The target is ribonuclease VapC from Alphaproteobacteria.

Target sequence: MIVVDTSALVAILQHEPSAPACQKILEHESRVLISAGTFVEAMIVSRRRGFASTMEQFLHASISEIVPVTAERALLVAEANAMWGKSIHPAGLNFGDCFAYATAKEFGCPLLYIGNDFSRTDVVSAIARV

Starting minibinder sequence: LEEIRKAVHRAKMRTFAAFLDVHAEVERREAAGDDQGKIDLLKRIRSKLQATVATLKEMEEILAQI

The predicted pose of the binder on its target:
Amino acid sequence: MIVVDTSALVAILQHEPSAPACQKILEHESRVLISAGTFVEAMIVSRRRGFASTMEQFLHASISEIVPVTAERALLVAEANAMWGKSIHPAGLNFGDCFAYATAKEFGCPLLYIGNDFSRTDVVSAIARV
Amino acid sequence: LEEIRKAVHRAKMRTFAAFLDVHAEVERREAAGDDQGKIDLLKRIRSKLQATVATLKEMEEILAQI
């Protein structure tokens, strides 16, 4: 079981160098979770960059469960910002990052992400370190 | 039954990866102004891969009822 961040979805759809690693993980994971907040972010980013149709198709194919943002989860997302947020901690999580982080922590599972945004937090990466 | 679910899921994800590769090739050839006849054949393959992903997703939904 893993949670997915927007950075991994974009990496796959834009054929970035990390795309094969992300695709292999999604191929072998039978339960793939996304926060509804991350889902919204992925759709906004892909519309702005011109690949919204492909992103929507990919989300429908790859995601097992969309995790709704409840009042309790909104508090967990706000706590993630208070701990790791931009202007608070060197990790510098933005608004969207906090949904992915809080969801991974709630479910006690790795986060599939690309880049350095989460590397300074305590979240477990779904990509093996090399 | 779990091995069947895993096999269908892997087939779906591999088929979607092939769809993405074909889609990127169509876009590259269109940008280069390549032969439209060959571009149209790649678009037909892309459409069939998309339909295959949808069928595999439907099979997963059926398997979830067992």

All structures and binding effects described here were computed, and would need to be confirmed by experiment.

## Trial 1: Leu20Phe

Leu20Phe, in the binder's first helix, was predicted to be strongly deleterious, so the starting design remained the template. Leu20 had rested against the target's Leu13, a nonpolar pairing, whereas the mutant could not be placed reliably on the target. The rigid aromatic ring may have been too bulky for a space that suited leucine.

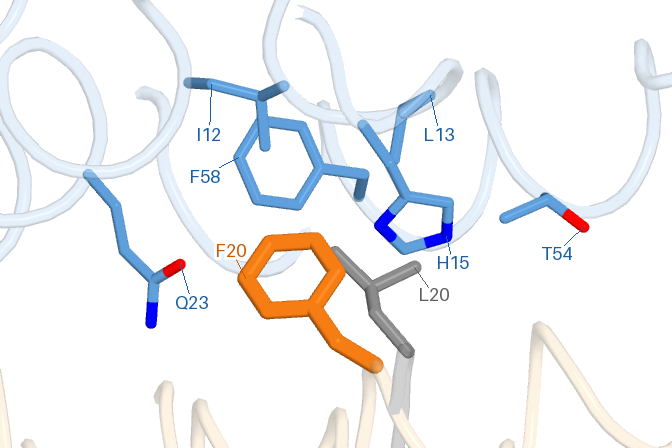
Leu20Phe, with the old side chain in gray, the new one in orange and target residues, including Leu13, Thr54 and Phe58, in blue. Throughout, dashed lines are the polar contacts of just the one model drawn; some don't hold up in repeat predictions, and the text doesn't count them.

## Trial 2: Phe16Tyr

With Phe16Tyr, also in the first helix, the design was predicted to bind more weakly, and the mutation was dropped. Phe16 had lain against the target's Gln57, Phe58 and Ala61. Tyrosine formed hydrogen bonds to the backbone of target Thr54 and Phe58, but kept only the packing against Phe58. Accommodating the hydroxyl probably cost more in fit and lost hydration than those bonds returned.

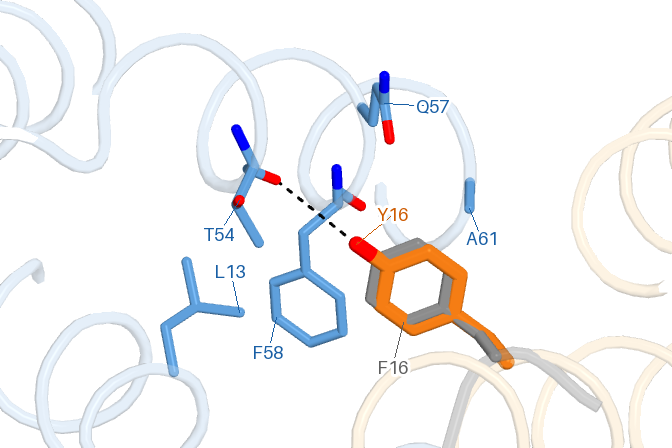
Phe16Tyr beside target residues Thr54, Gln57, Phe58 and Ala61.

## Trial 3: Asp21Tyr and His23Asn

The first-helix pair Asp21Tyr and His23Asn was predicted to be neutral and was not kept. Asp21 had only grazed the target's His15, and tyrosine found no lasting partner. Asparagine, like the histidine it replaced, just brushed target Thr54. Both positions seemed to contribute little in this template.

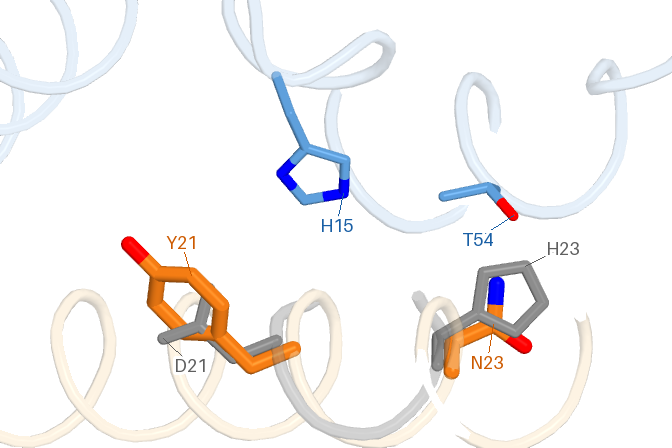
Asp21Tyr and His23Asn with the target's His15 and Thr54.

## Trial 4: Arg14Asn and Phe19Leu

When Arg14Asn and Phe19Leu entered the first helix together, the modelled interface deteriorated sharply, and both were discarded. Arg14 had leaned on the target's Glu27 and formed a salt bridge with it, while Phe19 had scarcely reached target Gln57. No dependable bound arrangement emerged for the mutant. Losing the charge pair was a plausible cause, although the mutations were not separated.

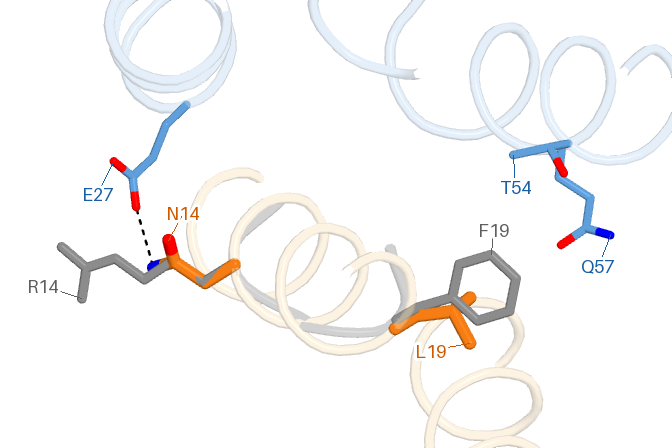
Arg14Asn and Phe19Leu near target Glu27, Thr54 and Gln57.

## Trial 5: Leu20Gln

The Leu20Gln variant was predicted to bind far more weakly, leaving the template unchanged. Leucine's contact with target Leu13 gave way to a complex of uncertain geometry. Glutamine is close to leucine in size, but its amide is costly to bury against a nonpolar surface. Together with Leu20Phe, this suggested that the position depended on both shape and hydrophobicity.

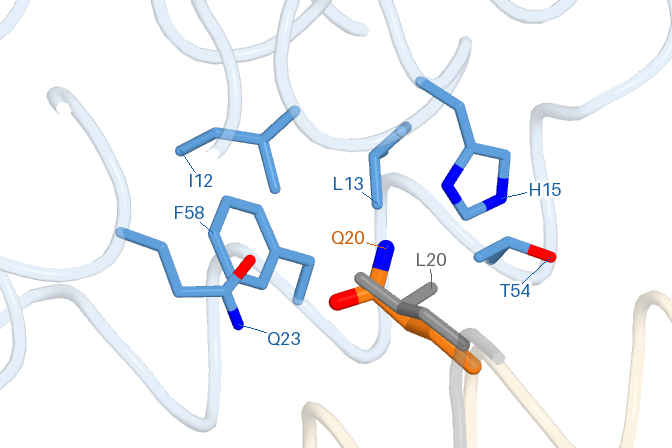
Leu20Gln among target residues including Ile12, Leu13 and Phe58.

## Trial 6: Arg10Asn and Lys12Phe

Combining Arg10Asn and Lys12Phe in the first helix was predicted to be highly deleterious, and neither went forward. In the template, Arg10 lay against target Glu27 and Lys12 donated a hydrogen bond to the backbone of target Ala61. The mutant had no convincing placement. Phenylalanine's side chain cannot make that bond, and asparagine lacks arginine's reach and charge, so either change could have been responsible.

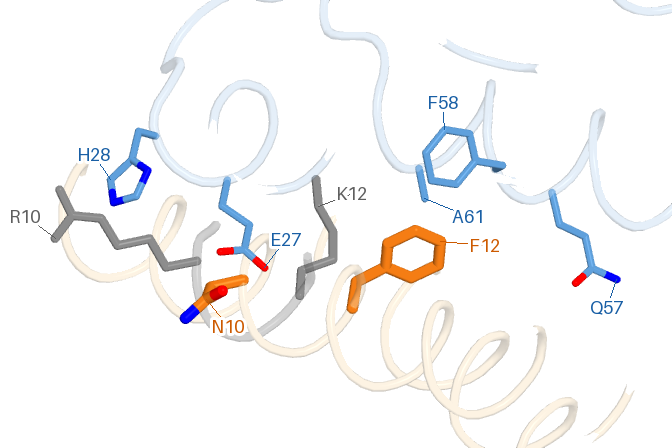
Arg10Asn and Lys12Phe with target residues including Glu27, His28 and Ala61.

## Trial 7: Lys57Ala

Lys57Ala, in the binder's second helix, was predicted to be neutral, so the template kept its lysine. That side chain had packed against the target's His60 and hydrogen-bonded to its backbone, while alanine made no persistent contact. The lysine's interactions may have only just repaid the cost of immobilizing a flexible, well-hydrated side chain.

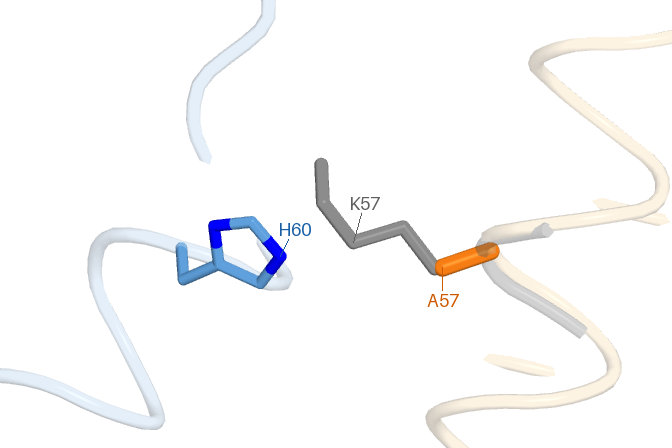
Lys57Ala next to the target's His60.

## Trial 8: Asp21Lys and Arg28Lys

Asp21Lys and Arg28Lys, both in the first helix, left predicted binding about the same and were not adopted. Position 21 lost its faint touch on target His15, and position 28 had no stable partner with either residue. Elsewhere, the binder's His9 gained packing against target Glu29 and Ser30 but lost its hydrogen bond to the backbone of Glu27, with no evident net effect.

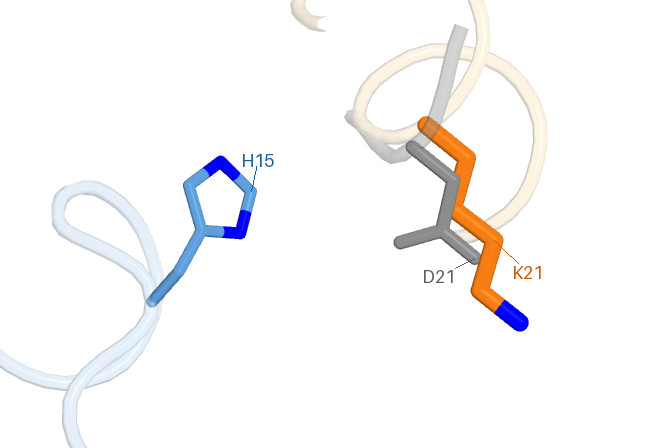
Asp21Lys alongside target His15.

## Trial 9: Arg14Ala

Arg14Ala was predicted to be deleterious and was set aside. Alanine hardly reached the target's Glu27, so the salt bridge and close packing disappeared. The binder's His9 also lost its hydrogen bond to the backbone of that glutamate. This single mutation supported the inference that a long, positively charged side chain mattered at position 14.

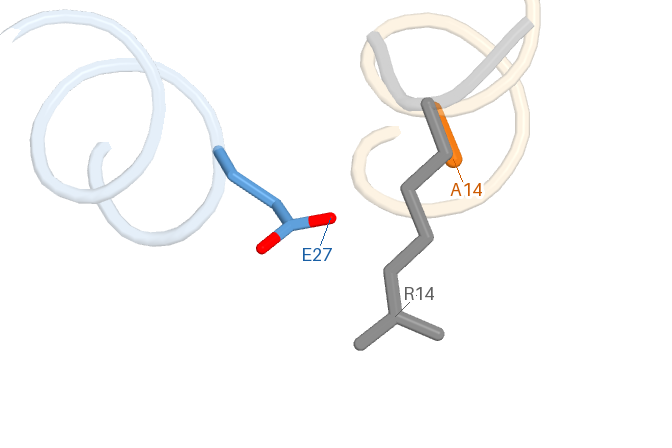
Arg14Ala opposite target Glu27.

## Trial 10: His9Asn and Lys57Ile

His9Asn in the first helix and Lys57Ile in the second were together predicted to be beneficial, and the double mutant became the template. Asn9 preserved histidine's hydrogen bonds to the backbone of target Leu26, Glu27 and Glu29, where a helix runs into a loop. Ile57 traded lysine's hydrogen bond with target His60 for nonpolar contact with Ala61, and the binder's Met13 gained contact with target Phe58. Closer hydrophobic packing may explain the gain, but neither mutation could be credited alone.

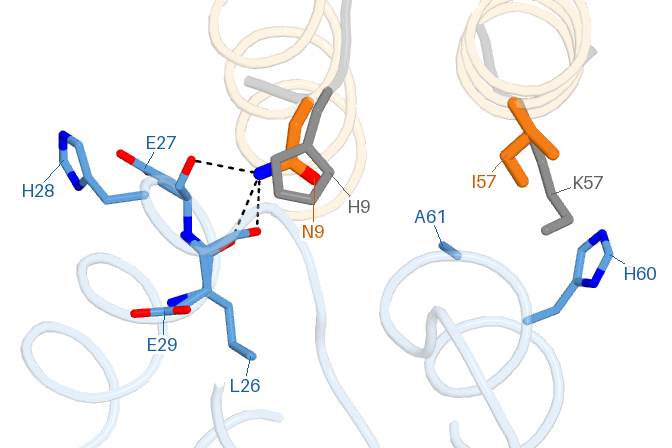
His9Asn and Lys57Ile with target residues including Leu26, Glu27, Glu29, His60 and Ala61.

## Trial 11: Phe16Met

With Phe16Met, the modelled interface improved, and the mutation joined the template. Methionine kept the contacts with target Gln57, Phe58 and Ala61. The new contacts came from its binder neighbours: Phe19 settled against target Gln57, and Leu20 against target Thr54 and Phe58. A slimmer, more flexible side chain probably let the helix seat more snugly than either phenylalanine or tyrosine had allowed.

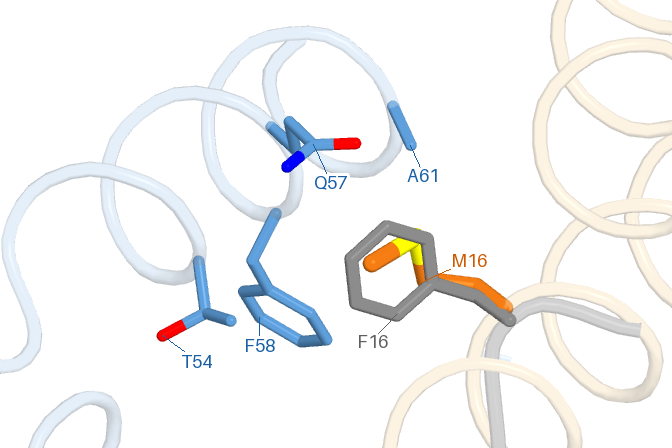
Phe16Met with target Thr54, Gln57, Phe58 and Ala61.

## Trial 12: Arg14Met and Val53Ile

A variant carrying Arg14Met and the second-helix mutation Val53Ile was predicted to bind much more weakly and was rejected. Its position on the target was unresolved. Methionine offered length but no charge for the salt bridge to target Glu27, consistent with the earlier losses at position 14. Val53 had only skimmed target Ala61, although crowding by the larger isoleucine could not be excluded.

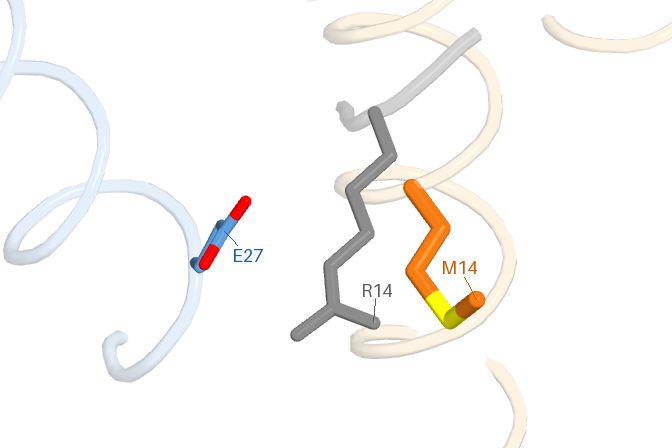
Arg14Met beside the target's Glu27.

## Trial 13: Met13Lys

Met13Lys, in the first helix, made the modelled interface deteriorate severely, so methionine stayed. Met13 had nestled among the target's Leu26, Glu27, Phe58 and Ser62. Lysine retained only the packing against Glu27 and hydrogen-bonded to the backbone of Leu26 and Glu29. Meanwhile, the binder's Asn9 lost its bonds to that same stretch of backbone. Lysine apparently competed with its neighbour while abandoning a largely nonpolar site.

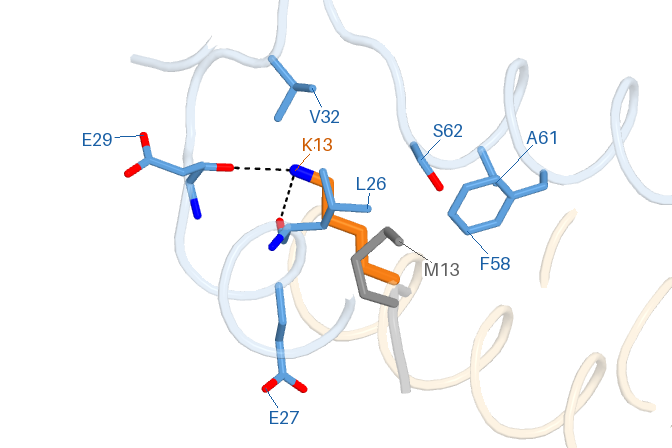
Met13Lys amid target residues including Leu26, Glu27, Glu29, Phe58 and Ser62.

## Trial 14: Arg5Lys

Arg5Lys, near the start of the first helix, was predicted to be neutral, and the template stayed as it was. Neither side chain engaged the target consistently. An exchange that preserved the charge away from the contact surface presumably had little to disturb.

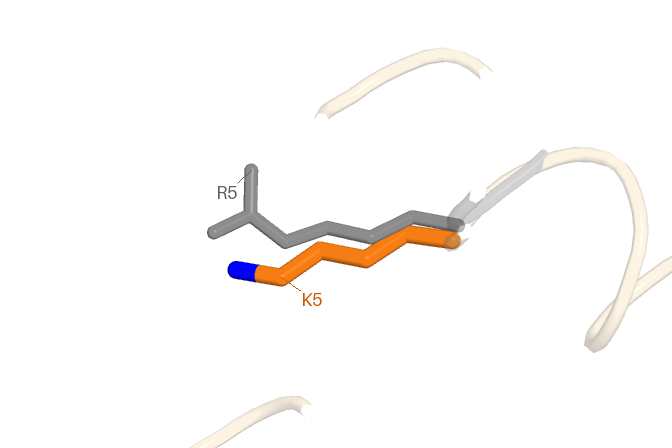
Arg5Lys, with no target residue near enough to be drawn.

## Trial 15: Ala17Leu

The first-helix mutation Ala17Leu was predicted to be deleterious and was not retained. Alanine had made only glancing contact with target Gln23, and leucine packed against it more fully. Elsewhere, the binder's Ile57 lost a contact that it made with target His60 in the current template. Leucine's branched shape may have shifted the binder, but the contacts did not clearly explain the result.

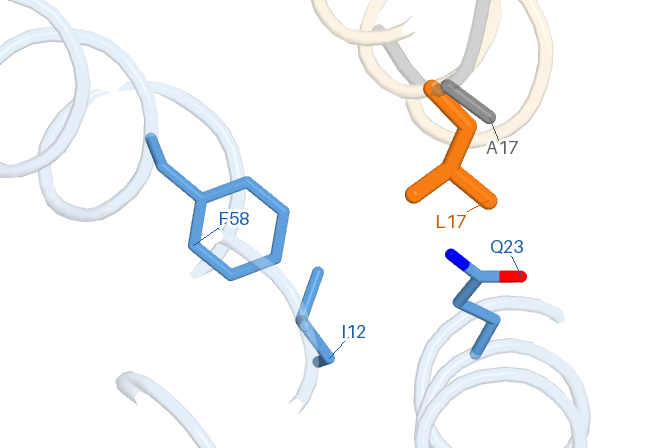
Ala17Leu with target Ile12, Gln23 and Phe58.

## Trial 16: Ala17Phe

With Ala17Phe, the design was predicted to bind more tightly, and the mutation was kept. Where alanine had just reached target Gln23, the ring spread across Ile12, Gln23, Leu26, Glu27 and Phe58. It appeared to fill a hollow between target helices that leucine had not spanned. One unfavorable enlargement had therefore been a poor guide to a side chain of different shape.

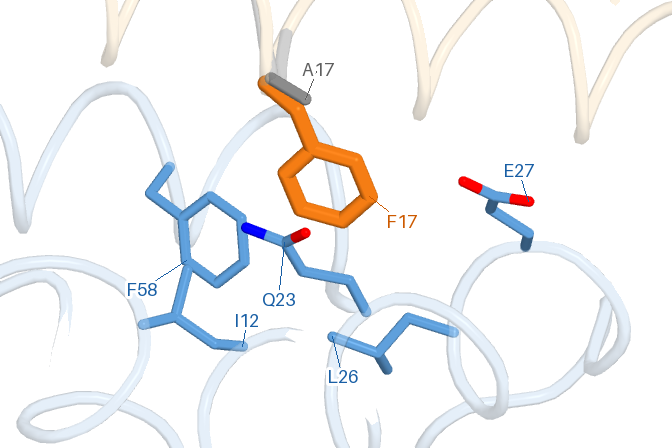
Ala17Phe with target Ile12, Gln23, Leu26, Glu27 and Phe58.

## The final design

The best design carried His9Asn, Phe16Met, Ala17Phe and Lys57Ile. It was predicted to bind far more tightly than the starting design, and its interface was modelled with confidence.

Final sequence: LEEIRKAVNRAKMRTMFAFLDVHAEVERREAAGDDQGKIDLLKRIRSKLQATVATLIEMEEILAQI

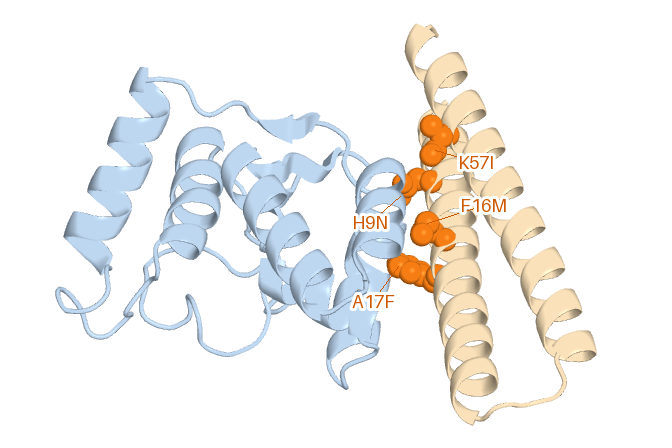
The whole final complex, with the target in pale blue, the binder in pale orange and the side chains that differ from the start as orange spheres.

## What this target wants from a binder

The predictions favored a nonpolar strip on the binder's first helix, with Met13, Met16, Phe17 and Leu20 gathered around the target's Phe58. Each position had its own preference: a long uncharged side chain at 13, a flexible one at 16, an aromatic ring at 17 and a medium-sized aliphatic one at 20.

Around that strip, the models favored keeping Arg14 for its salt bridge to target Glu27, and a hydrogen-bond donor such as Asn9 for the target backbone at Leu26 and Glu27. Lys12 and Ile57 both met target Ala61, although the evidence favoring them, as for Asn9, came from paired mutations. At the rim of the final model, binder residues Phe19 and Gln50 engaged target Gln57, His23 lay against target Thr54, and Asp21 hydrogen-bonded to target His15. The substitutions tried at binder positions 5, 21, 23 and 28 made little predicted difference.

The predictions argued against removing the charge at binder position 14, and against lysine at 13, tyrosine at 16, leucine at 17, and phenylalanine or glutamine at 20. Within the nonpolar strip, they favored well-fitted packing over new hydrogen bonds gained at its expense.